Varying an antibody Fv against a DUF3006 protein

The target was a small DUF3006 domain-containing protein from Bacillales. Its site comprised a beta strand, a nearby loop with hydrophobic and charged residues, and the acidic start of a helix. All structures and binding outcomes described here were computed, not measured.

Target sequence: MMKKHQYTLDRIENGCYVFIDYPAEEQTLLIEVSDDKDVLKEGDIVSIEEIDGSYAIEVLEKETKDMKENVQNLLDKLKNKKR

Starting Fv: VH: EVQLVESGGGLVQPGGSLRLSCAASGFSVSFNNINWVRQAPGKGLEWVGEIRILDNSVTTHYAESVKGRFTISRDDSKNSLYLQMNSLKTEDTAVYYCARGSHLRAGGIQIIWKEQPWGQGTTVTVSS VL: DIVMTQTPLSLSVTPGQPASISCKSSQSLLDSVGKNYLNWVLQKPGQSPQRLIYEASNRDSGVPDRFSGSGSGTDFTLKISRVEAEDVGVYYCMQDLSPLTFGQGTKLEIK

The predicted pose of the binder on its target:
Amino acid sequence: MMKKHQYTLDRIENGCYVFIDYPAEEQTLLIEVSDDKDVLKEGDIVSIEEIDGSYAIEVLEKETKDMKENVQNLLDKLKNKKR
Amino acid sequence: EVQLVESGGGLVQPGGSLRLSCAASGFSVSFNNINWVRQAPGKGLEWVGEIRILDNSVTTHYAESVKGRFTISRDDSKNSLYLQMNSLKTEDTAVYYCARGSHLRAGGIQIIWKEQPWGQGTTVTVSS
Amino acid sequence: DIVMTQTPLSLSVTPGQPASISCKSSQSLLDSVGKNYLNWVLQKPGQSPQRLIYEASNRDSGVPDRFSGSGSGTDFTLKISRVEAEDVGVYYCMQDLSPLTFGQGTKLEIK
């Protein structure tokens, strides 16, 4: 049975995507990427499945957009409070 | 949100030329395989061609029916794809769509895009 | 190119009855990571195509659970457990492992 977990792309460093598991955010997964490191962006929510030593990374664009909107709404509330 | 918008269709005579545009938003054309698909009146969907990314190289591929007459190009700064159609024939009459491919191989991994939108299309009529 | 063969090409269905559409590919659509790159697309009258099913069996967001996809490799099936009036249109199977190619389409009508 293939393992399928959700992650957030935390950063790109040393030729690797650094993913943090979602929602627990307790563990990291590093995946080496040679020439295409700019395909994914920091903050992208993904689902990752490992099959026979390969990775299939599904980009969850709707979930990423929803998360960014929720964060922006919260930041707007906090900014209005500080004023 | 992920969107593709086709434009540039119109009425043209056989032997003429036309350039279609596909404007992308919510993702980068630089990192996606993108296809042109057409639908003649009352007919099914037919693949026309693609721009494909393979190992940092960009290649184009075409259906036999349009090979040598149609050319796909990309402008990364405008996040847009183009279909240059030359030597048009009446059988090229169709609604033209652009569609994002579902996957890209990147450094030994496979990246899959869940959102696969279809635009409204742009209509090309080739008639004397 | 991968040839997609779809049967039947036309269905006329009494509302509430099931419908089934078969799609066969000339090559396996199973990729190196075990995914089937088979999609089902619906084009309603006067509209652009819209995807219903991806990876052979996964429903897109908002697609009713009366739609189900199955199959692997070269043989795939779309089933509608109870057809409703809003389901009319042309159903295409489409592969996206290679350049996109489509089945001929199945026109679904209400009797």

Binder residues carry H: or L: for the heavy or light chain, and target residues have no prefix. Numbering is sequential along each chain. In the starting design, which served as the first lead, CDR-H3 paired its backbone with Tyr55, Ile57 and Val59.

The first round predicted that if H:Lys114Pro, L:Val33Asn and L:Leu100Pro were made, the Fv would bind worse. H:Lys114 had packed against Glu58, hydrogen-bonded to the Val59 backbone and formed a salt bridge with Glu63. L:Val33 had grazed Ile51, Ser54 and Ala56, while L:Leu100 had no lasting contact. The variant could not be placed reliably, leaving the cause open.

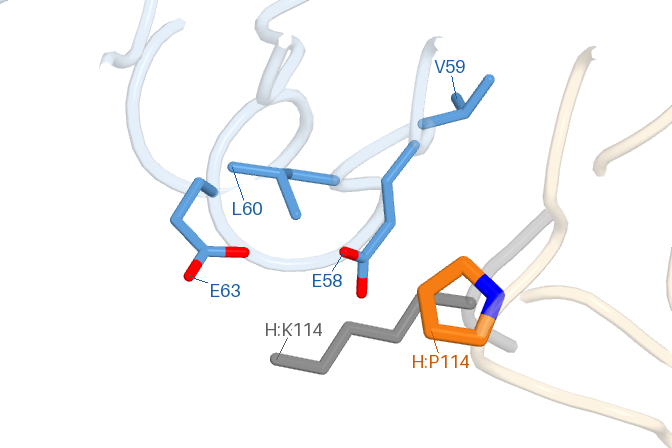
H:Lys114Pro beside Glu58, Val59 and Glu63, with the old side chain gray, the new one orange and target residues blue. Throughout, dashed lines are the polar contacts of just the one model drawn; the text goes by what most predictions agree on, which may be fewer bonds.

In round two, the set H:Arg100Tyr, H:Glu115Thr and L:Val33Tyr underperformed the current lead in predicted binding. Both heavy-chain residues had met Glu61, the arginine through a salt bridge that tyrosine cannot form. Lost charge or added light-chain bulk may have mattered, but no dependable structure emerged.

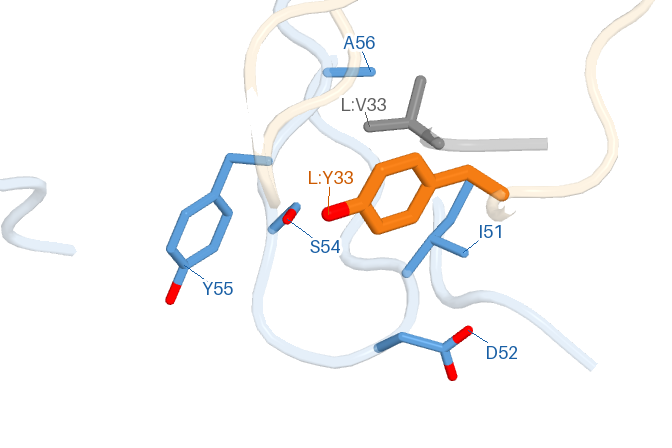
L:Val33Tyr, overlaid on the lead's pose, near Ile51, Ser54 and Ala56.

Compared with the current lead, the Fv carrying H:Trp113Gly and H:Lys114Arg showed a loss of predicted affinity in round three. Its placement was uncertain. H:Trp113 had rested against Val39 and Val59, and glycine has no side chain to cover them, although the longer reach of arginine could also have contributed.

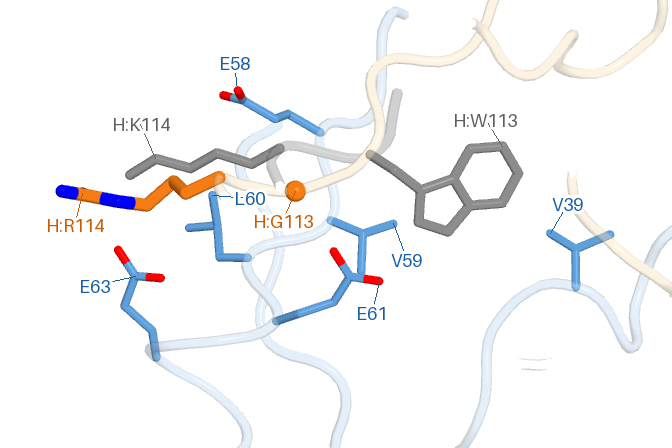
H:Trp113Gly and H:Lys114Arg, overlaid on the lead's pose, near Val39, Val59 and Glu63.

Where only H:Lys114Pro and L:Val33Asn were made, in round four, predicted affinity was roughly preserved. Proline still lay against Glu58 but gave up the backbone bond and salt bridge, and asparagine brushed Ile51 and Ser54. The lead stayed. The comparison with round one implicated L:Leu100Pro there, perhaps through distortion of CDR-L3.

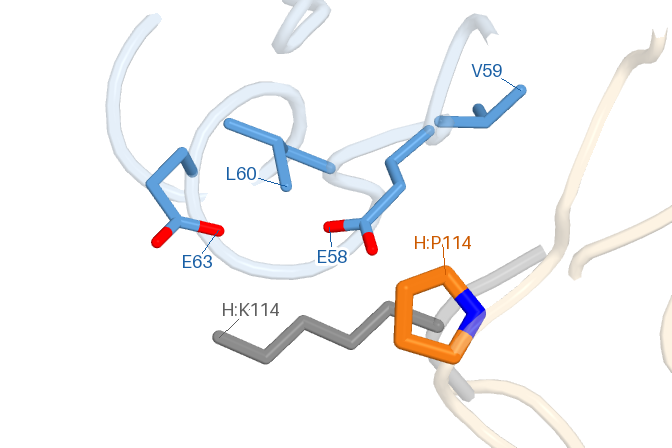
H:Lys114Pro beside Glu58, Val59, Leu60 and Glu63.

With H:Trp113Asn and L:Val33Asp, in round five, the Fv was expected to bind worse, and its position was unresolved. A small polar amide would be a poor substitute for an indole ring against two valines, though the new light-chain charge was not tested separately.

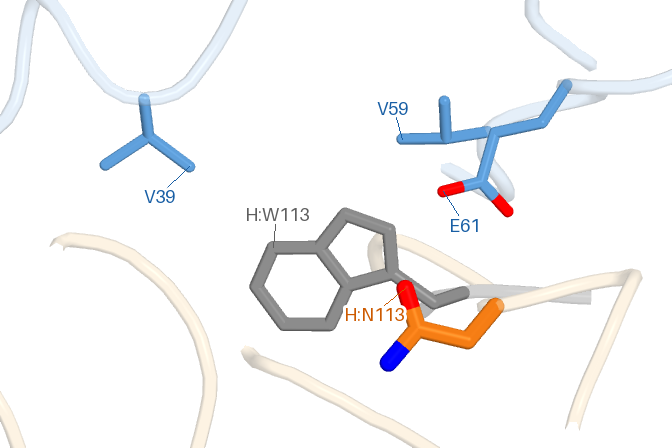
H:Trp113Asn, overlaid on the lead's pose, near Val39 and Val59.

Round six's pair, H:Ile111Tyr and L:Tyr54Asn, fell below the current lead in predicted binding. H:Ile111 had nestled against Val39 and Leu40, where a larger side chain bearing a hydroxyl might fit poorly. The framework residue L:Tyr54 had only skimmed Glu58. No trustworthy complex was obtained, and either change could have been responsible.

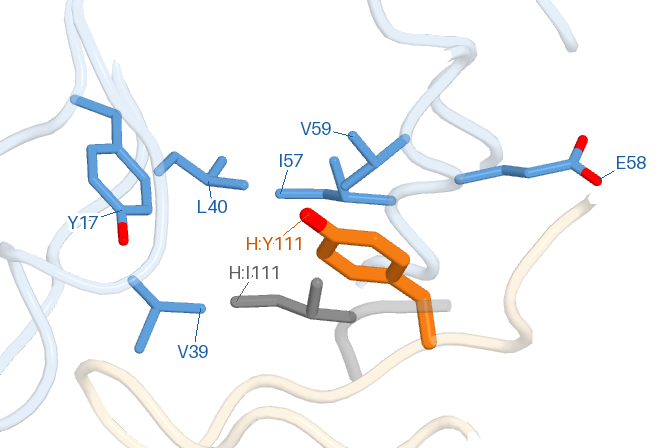
H:Ile111Tyr, overlaid on the lead's pose, near Tyr17, Val39, Leu40 and Ile57.

Relative to the current lead, H:Arg100Gln with H:Ile112Leu lowered modelled affinity in round seven and gave no reliable structure. Glutamine lacked the charge that had paired with Glu61. H:Ile112 had bonded to the backbones of Ile57 and Val59 and leaned on Glu58; leucine, without a beta branch, may have supported that strand less well.

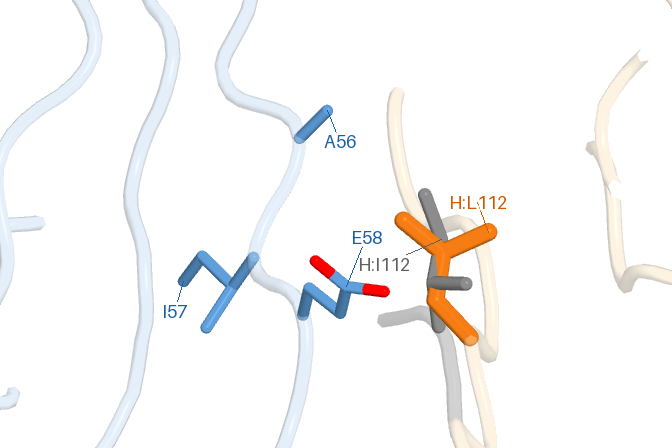
H:Ile112Leu, overlaid on the lead's pose, near Ala56, Ile57 and Glu58.

Where H:Ala106Leu and H:Gln110Phe were made, in round eight, predicted affinity climbed. Leucine kept alanine's contact with Asp36 and also reached Val39, while phenylalanine retained the backbone bonds to Tyr55 and Ile57. Added hydrophobic packing plausibly helped, even though H:Glu115 now approached the like-charged Glu63. Both changes passed into the current lead.

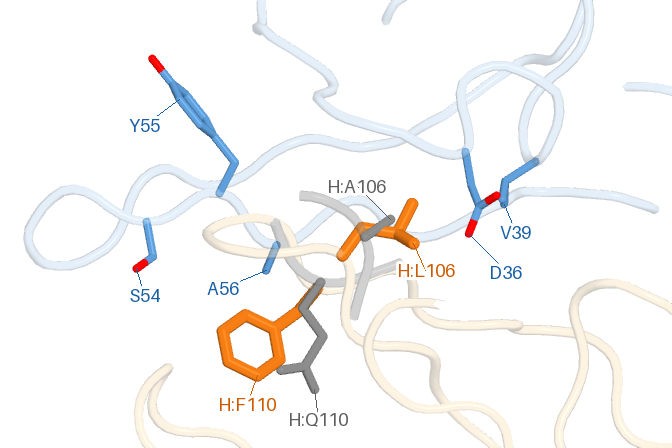
H:Ala106Leu and H:Gln110Phe with Asp36, Val39 and Tyr55.

Given H:Phe31His and H:Arg100Lys in round nine, the Fv was predicted to bind far worse and could not be positioned with confidence. H:Phe31 had lain against Asp38 and Val39, and histidine is more polar. Lysine kept the positive charge suited to Glu61 but may have lacked arginine's reach and hydrogen-bonding geometry.

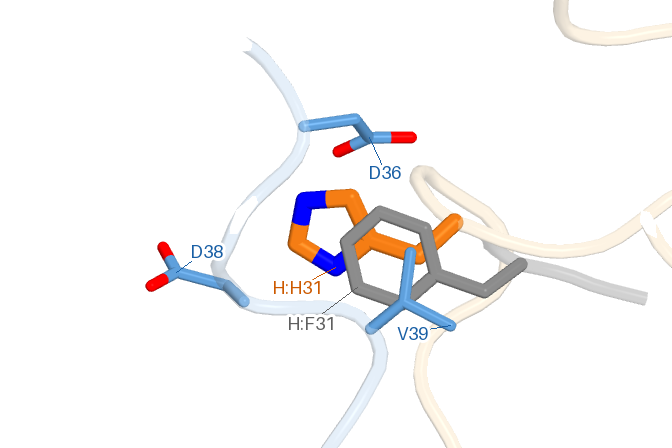
H:Phe31His beside Asp36, Asp38 and Val39.

In round ten, H:Ile112Val with L:Tyr54His greatly underperformed the current lead in computed binding, leaving no convincing pose. The earlier contacts did not explain so large a loss: valine can make the same backbone bonds as isoleucine, and the tyrosine had hardly met Glu58.

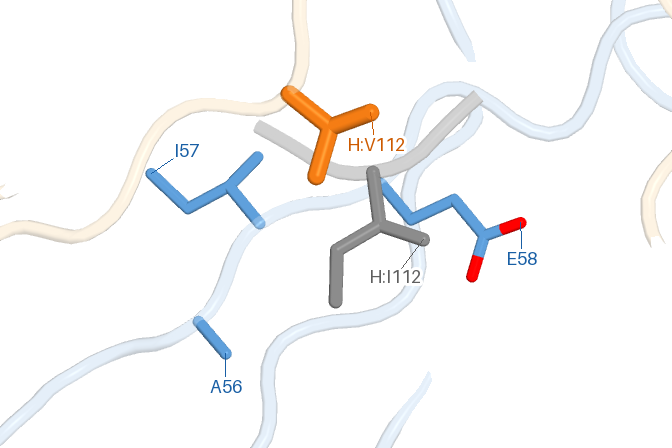
H:Ile112Val beside Ala56, Ile57 and Glu58.

Compared with the current lead, the Fv carrying H:Ser28Asp and H:Gly108Asn gained predicted affinity in round eleven. Asparagine kept glycine's backbone bond to Tyr55 and added a hydrogen bond to the Gly53 backbone, possibly securing that end of the paired strands. H:Ile112 also settled against Ala56. Position H:28 had no persistent contact before or after. Both changes were carried forward.

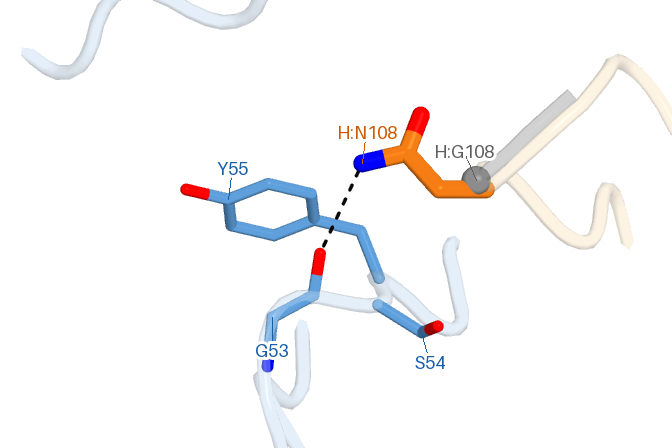
H:Gly108Asn beside Gly53, Ser54 and Tyr55.

Where H:Ile111Phe, H:Ile112Val and L:Lys35Arg were made, in round twelve, predicted affinity held about level, and the lead was retained. Phenylalanine added Tyr17 to its contacts, but valine lost Ala56, arginine lost lysine's salt bridge to Glu49, and H:Leu104 and H:Leu106 left Val39. Gains and losses may have cancelled. Valine's tolerance here cast suspicion on L:Tyr54His in round ten.

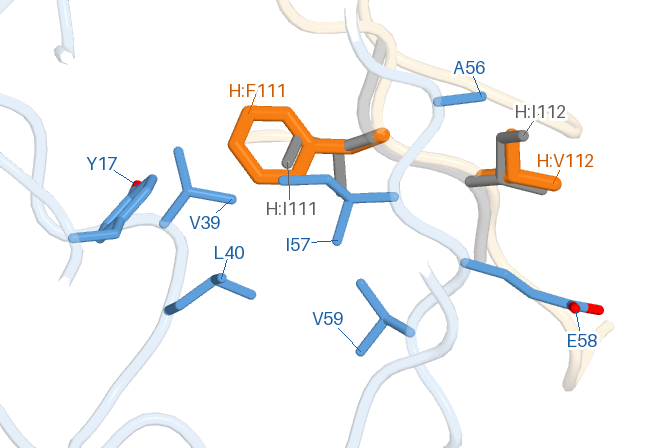
H:Ile111Phe and H:Ile112Val with Tyr17, Val39, Leu40 and Ala56.

Round thirteen predicted that if H:Arg100Tyr, H:Phe110Tyr and H:Lys114His were made, binding would be far worse. No credible complex resulted. Besides adding a hydroxyl at H:110, the changes removed the cations paired with Glu61 and Glu63. Since round four had tolerated losing the lysine, the arginine seemed the costlier of the two.

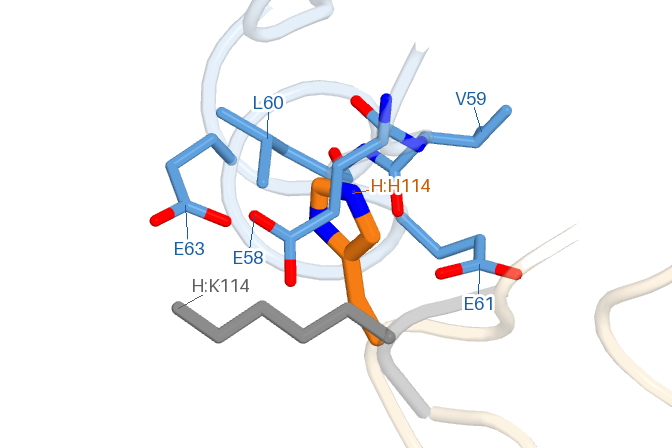
H:Lys114His, overlaid on the lead's pose, near Glu58, Leu60 and Glu63.

The pair H:Phe31Asn and H:Leu104Phe trailed the current lead in predicted binding in round fourteen. Both new side chains still met Val39, but H:31 no longer packed against Asp38, and H:Ile112 lost Ala56. Thinner packing, or a ring less suited to H:104 than leucine, could have accounted for the decline.

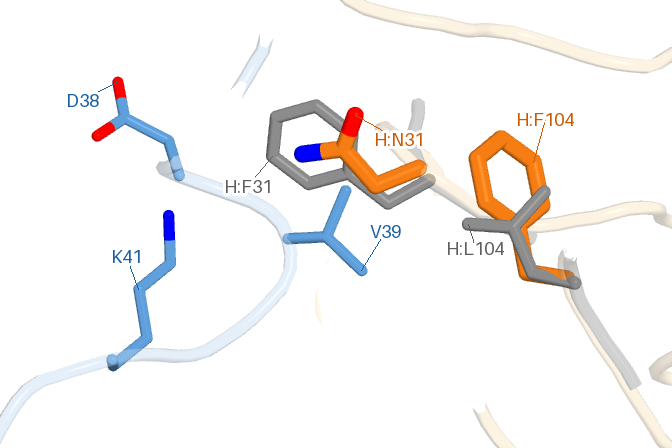
H:Phe31Asn and H:Leu104Phe with Asp38, Val39 and Lys41.

Against the current lead, the Fv with H:Phe31Ser, H:Phe110Met and L:Glu55Asn showed higher predicted affinity in round fifteen. Serine only grazed Asp38 and Val39, yet H:Asp28 now formed a salt bridge with Lys41, perhaps given room by the smaller neighbour. Methionine preserved the backbone bonds to Tyr55 and Ile57, although H:Ile112 lost Ala56. Asparagine removed a negative charge near Glu58, probably easing repulsion. All three changes were kept, with their separate contributions unknown.

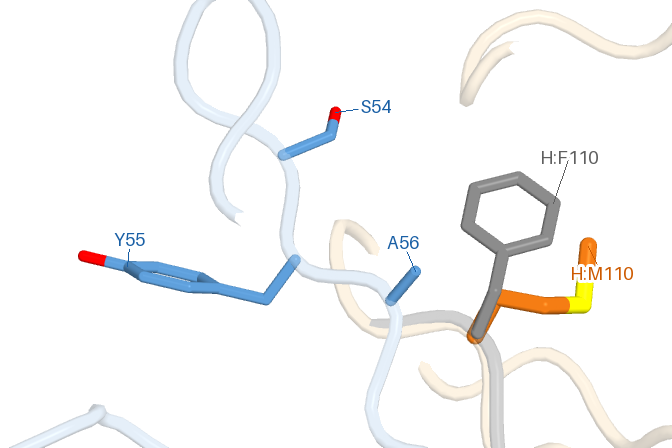
H:Phe110Met beside Ser54, Tyr55 and Ala56.

Where H:Asn108Arg and L:Tyr54Phe were made, in round sixteen, predicted affinity fell sharply and the binding mode became uncertain. The long arginine was unlikely to reproduce asparagine's bond to Gly53. The missing tyrosine hydroxyl may also have mattered, despite that residue's slight contact with Glu58.

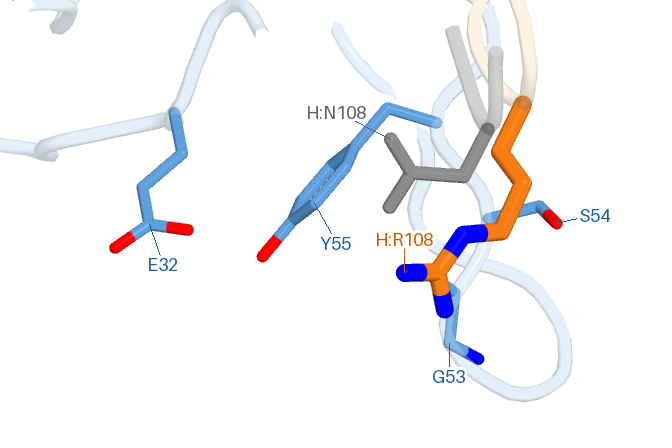
H:Asn108Arg, overlaid on the lead's pose, near Glu32, Gly53 and Tyr55.

The best design was therefore that of round fifteen, differing from the start by H:Ser28Asp, H:Phe31Ser, H:Ala106Leu, H:Gly108Asn, H:Gln110Met and L:Glu55Asn. It was predicted to bind far better than the starting Fv, with moderate confidence in the modelled interface.

Final Fv: VH: EVQLVESGGGLVQPGGSLRLSCAASGFDVSSNNINWVRQAPGKGLEWVGEIRILDNSVTTHYAESVKGRFTISRDDSKNSLYLQMNSLKTEDTAVYYCARGSHLRLGNIMIIWKEQPWGQGTTVTVSS VL: DIVMTQTPLSLSVTPGQPASISCKSSQSLLDSVGKNYLNWVLQKPGQSPQRLIYNASNRDSGVPDRFSGSGSGTDFTLKISRVEAEDVGVYYCMQDLSPLTFGQGTKLEIK

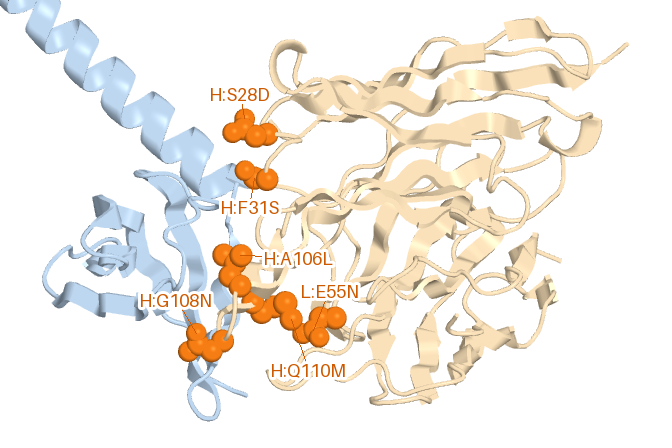
The final complex, with the target pale blue, the binder pale orange and side chains differing from the start as orange spheres.

The predictions favored a CDR-H3 that paired with the target strand from Tyr55 to Val59 through the backbones of H:108, H:110, H:112 and H:114. Asparagine suited H:108, methionine or phenylalanine H:110, and a beta-branched residue H:112. Hydrophobic side chains carried the packing: leucines at H:104 and H:106 on Val39, isoleucines at H:109 and H:111 around Ile57, and tryptophan at H:113 against Val39 and Val59. The preferred charge pattern set H:Arg100 against Glu61, H:Asp28 against Lys41 and L:Lys35 against Glu49, with L:55 neutral.

The predictions argued against proline at L:100 and against replacing H:Arg100, H:Trp113 or L:Tyr54. Every variant that altered one of those three fared worse, even with a conservative replacement, although each also carried other changes.